Q: How does a binder grip a site where greasy helical patches lie among charged side chains, beside a loop with exposed backbone? That is the problem posed by phosphoribosyl-ATP pyrophosphatase from a Clostridiaceae bacterium.

The target is: MPNVEKLSGQELIKKYGDNYFGILNSIFDLVKHREEYPVEGSYTNYLLQRGSDHILKKVGEECTEAIIAFKNNNAEELVHEISDLFYHLTVALAHFDVDLEKIFAELVDRRSR

The starting minibinder is: GLNFTEEEVQEIIDKMDKELIEEGKKVLKKLGKDPKSLAWLVDLLAFNIGLKIKKAAKRPGMTEEKLIKFVEEQVKKAVKFIREKAKSQ

Co-folded model of the target and the binder:
Amino acid sequence: MPNVEKLSGQELIKKYGDNYFGILNSIFDLVKHREEYPVEGSYTNYLLQRGSDHILKKVGEECTEAIIAFKNNNAEELVHEISDLFYHLTVALAHFDVDLEKIFAELVDRRSR
Amino acid sequence: GLNFTEEEVQEIIDKMDKELIEEGKKVLKKLGKDPKSLAWLVDLLAFNIGLKIKKAAKRPGMTEEKLIKFVEEQVKKAVKFIREKAKSQ
């Protein structure tokens, strides 16, 4: 039998992803969905239940872990900690009703100056 | 016609959500992993499968038996993926 390799996340993004922003928007949509339809045991619902201060504490913690990964020159750990940071940042944005698109639009504006 | 009402589809999605989240936690706990390390991956997988269930439910000729089987396969694949990711850490 031929060995059919599974596509990694990187390969899926390269092959099918036209916009890396799309994965963060999917996370944003997940958070909004869990707000409307809570699921017992969901980590996202756990964060939403704990509320604003806890969510922001998690953002700070993940940022610190990313800094440590940078200092250790550990690329694999860095990818994990940055992914966790992006997730928790997106939870915070959704919880505070801040559109993710506004963040990226601001960055685009700055490039044009 | 319509194979399923929106309420019937949502009930299937709710069951899938609960099952996948519970199974994902069991897999991570059995491997001695902190549930947090992959916990949001489980949520995202469940959400994406929910979208697939909505789409599958609208297919011509879809029956309850076929839809339940589809859901079972999606959950099984997701649990396998979670286990593989947890072992690679």

A: It has to match nonpolar surfaces while giving buried polar groups partners. All structures and outcomes here are computed predictions, not measurements.

On binder helix 2, Leu44 and Phe47 cover the patch around target Leu30. Binder Asp43 forms a salt bridge with target Arg34 and hydrogen-bonds to the Ser42 to Thr44 stretch, while binder Trp40 reaches target Asp84 and Tyr87. Helix 1 lies along the target loop.

Q: What do the binder edits D17A and I68L do?

A: The design ranks higher and becomes the baseline. On helix 1, Ala17 gives up a salt bridge to target Arg34 but still touches Val39, and binder Lys18 gains a bridge to target Glu40. Position 68, on helix 3, makes no lasting contact. Either edit could be responsible.

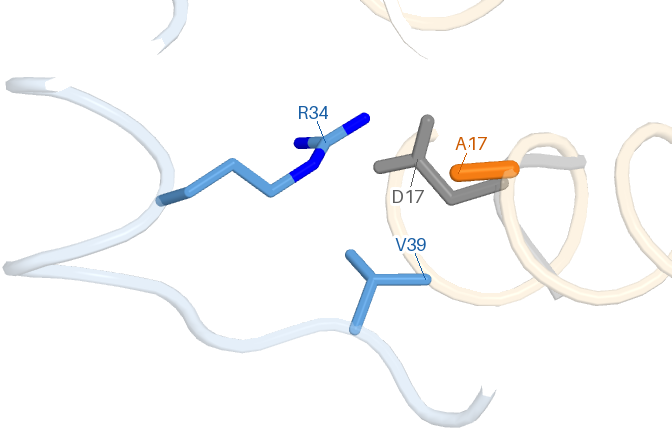
D17A is shown near target Arg34 and Val39, with the old side chain gray, the new one orange and target residues blue. In every panel, a dashed line is a polar contact in that particular model; a bond that most other predictions lack is treated as absent in the text.

Q: What about A39M with D43L?

A: Predicted binding is sharply reduced, and the binder cannot be placed reliably. Leucine cannot reproduce Asp43's salt bridge or side-chain hydrogen bonds, and methionine may crowd target Tyr43, where Ala39 rests.

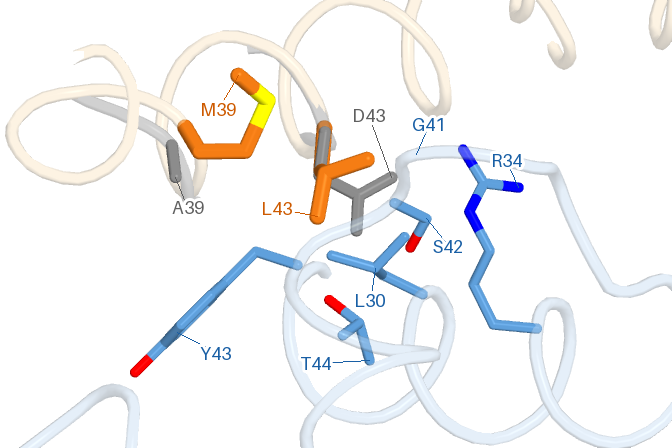
D43L and A39M are overlaid on the baseline pose by target Arg34 and Tyr43.

Q: And A46R with F47K?

A: This step ranks far lower, with no dependable pose. Phe47 lies against target Asp29, Leu30 and His33, a surface lysine probably covers poorly. Ala46 grazes target Arg34, which might repel an arginine.

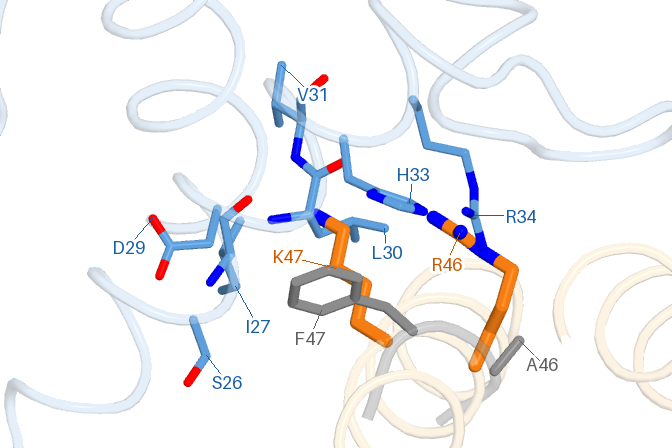
F47K and A46R are overlaid on the baseline pose by target His33 and Arg34.

Q: How do A39Y, W40H, D43M and Q74V fare?

A: Computed binding goes down steeply, leaving the pose uncertain. Asp43's polar network is again a suspect, but the residues facing target Tyr43 and Tyr87 change too. Gln74 has no regular partner to lose.

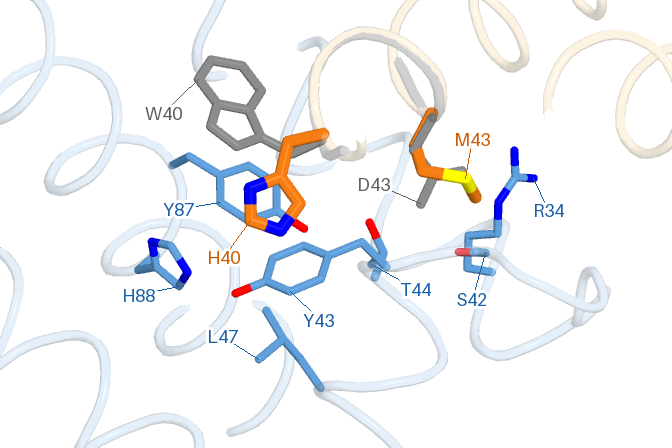
W40H and D43M are overlaid on the baseline pose by target Arg34 and Tyr87.

Q: Suppose two residues trade places, with L44F and F47L?

A: The modelled interaction gets much weaker. Phe44 keeps target Ser26 and Leu30 but exchanges Ile27 for Ile23, while Leu47 loses target Asp29. Both stay hydrophobic, which suggests that shape matters here.

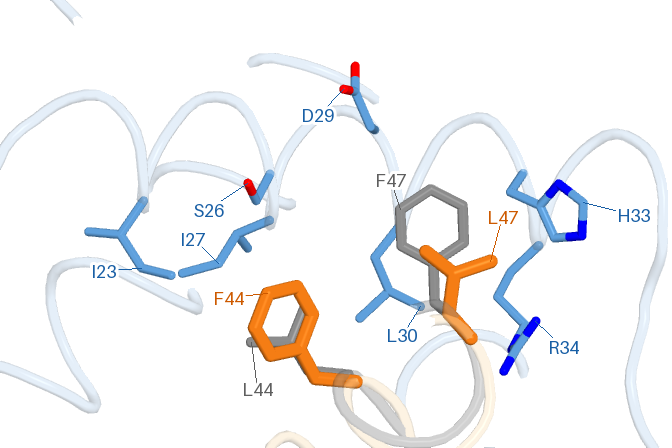
L44F and F47L face the target helix from Ile23 to Arg34.

Q: What comes of Q10Y, D14W, A17F and L44N?

A: A large predicted loss, without a trustworthy pose. Asparagine puts a polar amide where leucine meets target Ile27 and Leu30, probably a poor match. The new aromatics on helix 1 may also crowd the target loop around Tyr37 and Val39.

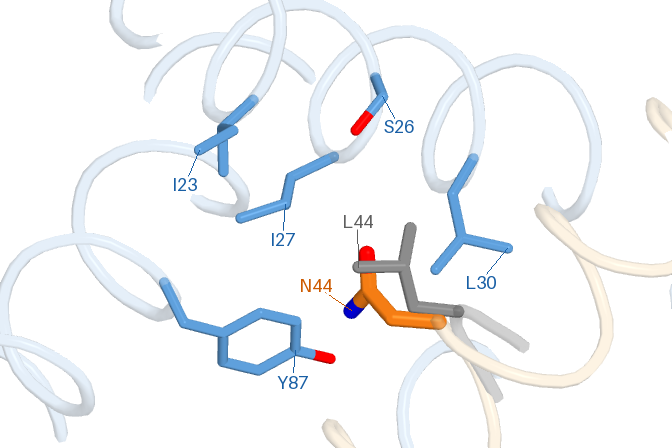
L44N appears with target Ile23, Ser26, Ile27 and Leu30.

Q: And K18R together with F47L?

A: The pair ranks far lower. Arg18 keeps the positive charge yet only brushes target Val39 and Glu40, losing the salt bridge. Leu47 again misses target Asp29, so both edits may contribute.

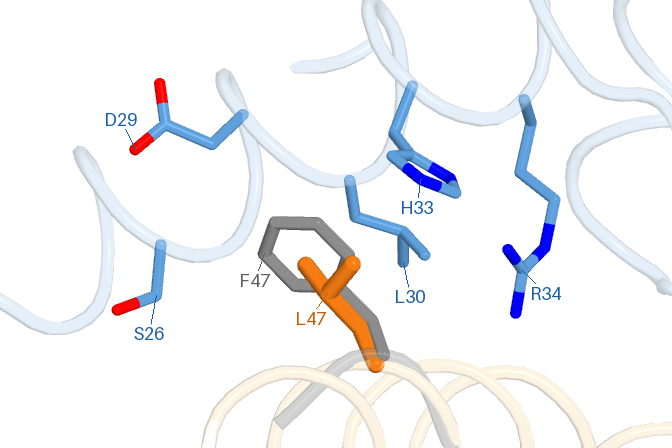
F47L appears with target Asp29, Leu30 and His33.

Q: What happens with K18E, A39K, D43V and L44F?

A: Predicted binding is greatly reduced, and no reliable arrangement emerges. Glu18 could repel target Glu40, and Val43 cannot pair with target Arg34. The added bulk at binder positions 39 and 44 may also interfere.

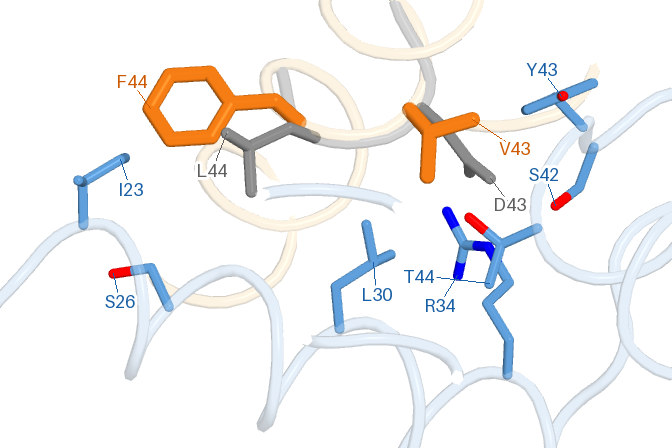
L44F and D43V are overlaid on the baseline pose by target Leu30 and Arg34.

Q: How about A39Q, W40F, A46I and K52D?

A: Computed binding goes far down, with the placement unresolved. Phenylalanine lacks the ring NH that lets Trp40 hydrogen-bond to target Asp84, and both alanines give way to larger residues that may not fit. Lys52 has no persistent target contact.

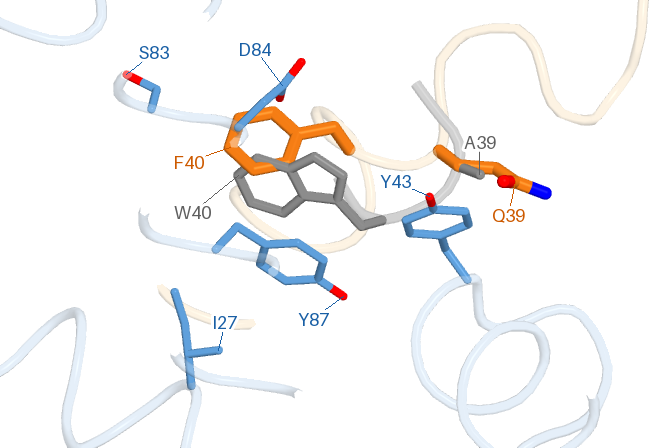
W40F and A39Q appear with target Tyr43, Asp84 and Tyr87.

Q: And W40Y, A46E, F47M and F70V?

A: This step brings a large predicted loss and no convincing pose. It alters the aromatics facing target Tyr87 and His33 at once. Glu46 might pair with target Arg34, but no net benefit shows. Removing Phe70, outside the interface, could loosen the binder's fold.

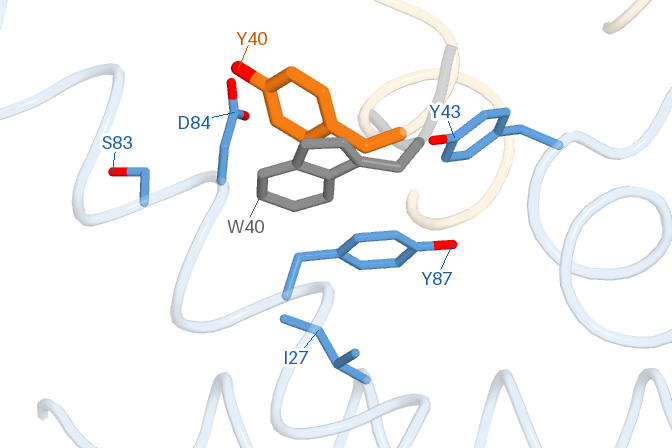
W40Y is overlaid on the baseline pose by target Asp84 and Tyr87.

Q: What do A17M and L44I change?

A: The modelled interaction becomes far weaker. Ile44, branched closer to the backbone, keeps target Ile27 and Leu30 but loses Ser26. Met17 only skims target Arg34 and Val39, and helix 1 loses its contacts with target Tyr37 and Glu40, perhaps because methionine needs more room.

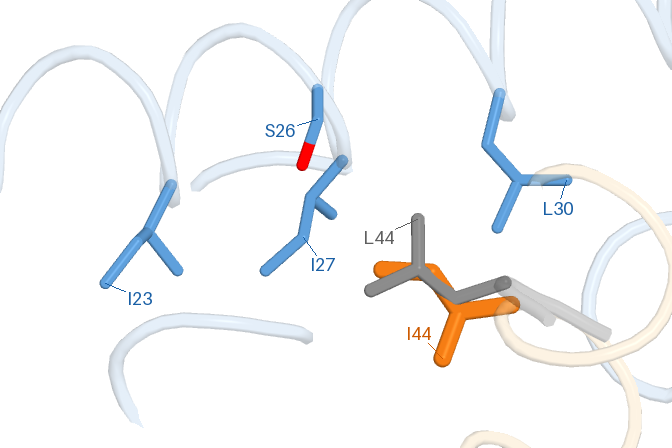
L44I appears with target Ser26, Ile27 and Leu30.

Q: What of Q10E, I21M, A46P and K66E?

A: The design ranks much lower. Glu10 leaves target Tyr37, Met21 trades target Gly41 for Val39, and binder Lys18 loses its salt bridge. Neither Pro46 nor Glu66 holds onto the target, but proline may distort helix 2.

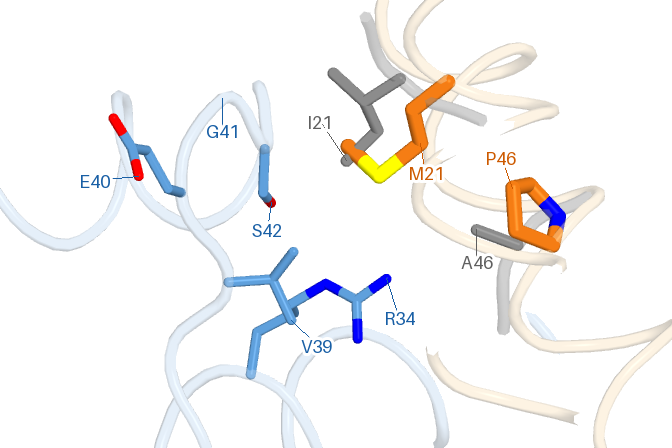
I21M and A46P appear with target Arg34 and the Val39 to Ser42 loop.

Q: How do D14S, K36E, W40Q and K52Q fare?

A: Predicted binding is improved, and all four enter the baseline. Gln40 keeps the hydrogen bond to target Asp84 and the contact with Tyr87, while exchanging Ser83 for Tyr43. Its amide can donate a hydrogen bond as tryptophan does, so a ring seems unnecessary. Ser14 grazes target Val39, while Glu36 and Gln52 have no firm partners at this step. No edit can take sole credit.

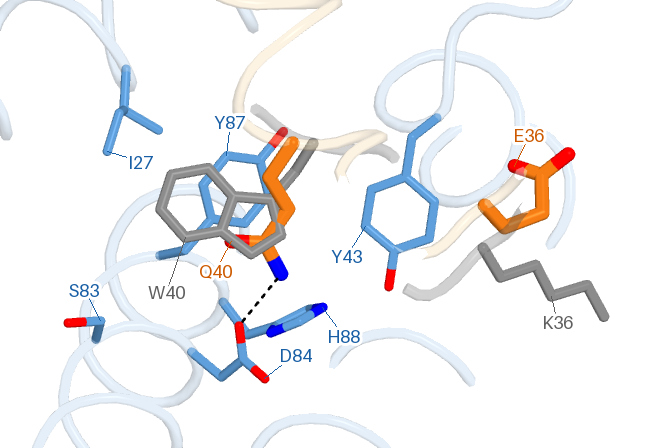
W40Q and K36E appear with target Tyr43, Asp84 and Tyr87.

Q: What follows from Q10V, I21N, F47L and K87W?

A: A large predicted loss, with the pose in doubt. Valine cannot keep Gln10's new hydrogen bond to target His33, Asn21 removes a hydrophobic side chain from target Gly41 and Ser42, and Phe47's ring is gone again. Binder Lys87 has no stable contact to give up.

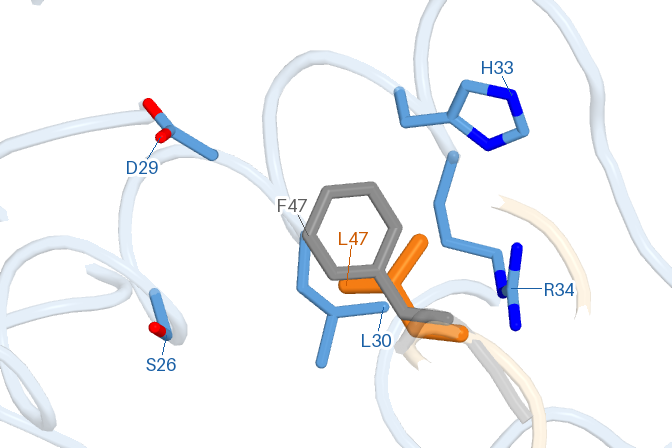
F47L is overlaid on the baseline pose by target Asp29, Leu30 and His33.

Q: And L2P, I13V, N48E and R59E?

A: Computed binding goes up, making this the baseline. Val13 grazes target His33 as isoleucine does, Glu48 just reaches target Ser26, and the binder's loop positions 2 and 59 stay out of the interface. These contacts do not explain the gain.

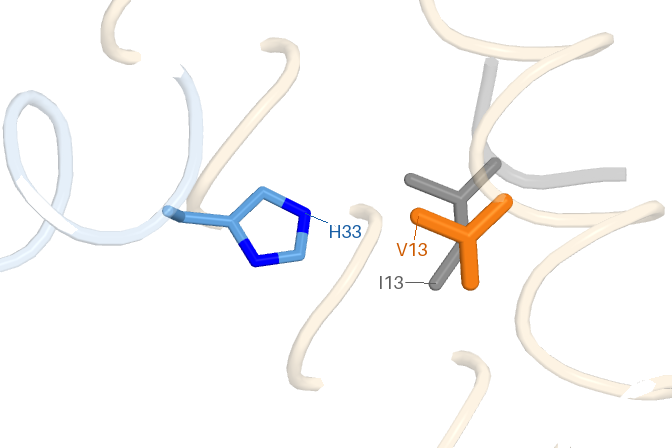
I13V appears beside target His33.

Q: What about L44M with F47Y?

A: It ranks lower, so the baseline stays. Met44 leaves target Ile23 for Ile27 and Leu30, keeping Ser26, while Tyr47 retains phenylalanine's partners. The pose shifts, however, and some contacts with target Val39, Gly41 and Tyr43 disappear, which may account for the loss.

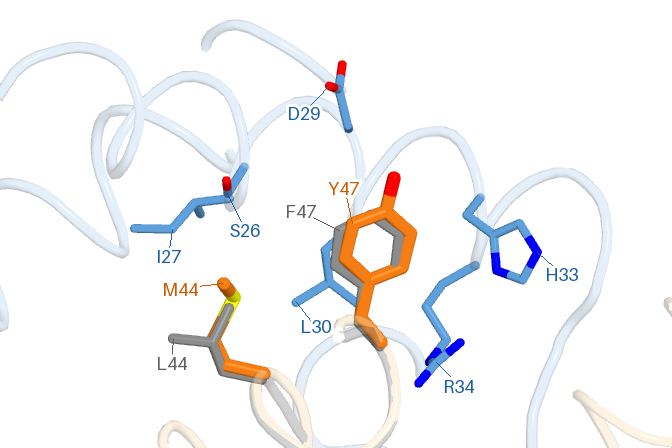
F47Y and L44M appear by target Ser26, Leu30 and His33, with the old binder overlaid on the new pose.

Q: Which design ranks highest overall?

A: The one carrying D17A, I68L, D14S, K36E, W40Q, K52Q, L2P, I13V, N48E and R59E. It ranks far above the start, and its interface is predicted with confidence.

Its sequence is: GPNFTEEEVQEIVSKMAKELIEEGKKVLKKLGKDPESLAQLVDLLAFEIGLQIKKAAKEPGMTEEKLLKFVEEQVKKAVKFIREKAKSQ

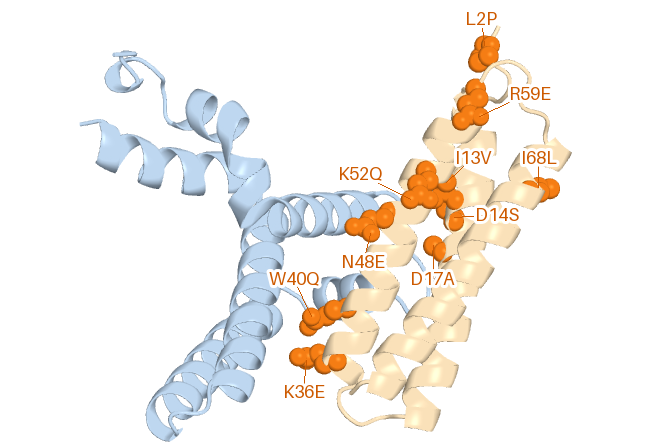
The whole complex shows the target in pale blue and the binder in pale orange, with side chains changed from the start as orange spheres.

Q: So what does this target want from a binder?

A: On helix 2, the predictions favor Asp43 to engage target Arg34 and Ser42 to Thr44, with Leu44 and Phe47 covering the target helix from Ile23 to His33. They favor alanines at binder positions 39 and 46, and at 40 a well-placed donor for target Asp84, such as glutamine. In the final model, binder Glu36 also pairs with target Tyr43 and Lys58, though it sits near the like charges of Glu62 and Asp84.

On helix 1, they favor a small Ala17, a positive Lys18 and a hydrophobic Ile21 along the target's Val39 to Ser42 loop.

They disfavor designs that make binder position 43 nonpolar, enlarge 39 or 46, or replace Leu44 or Phe47, even with similar residues. Because every step combines edits, these preferences remain inferences.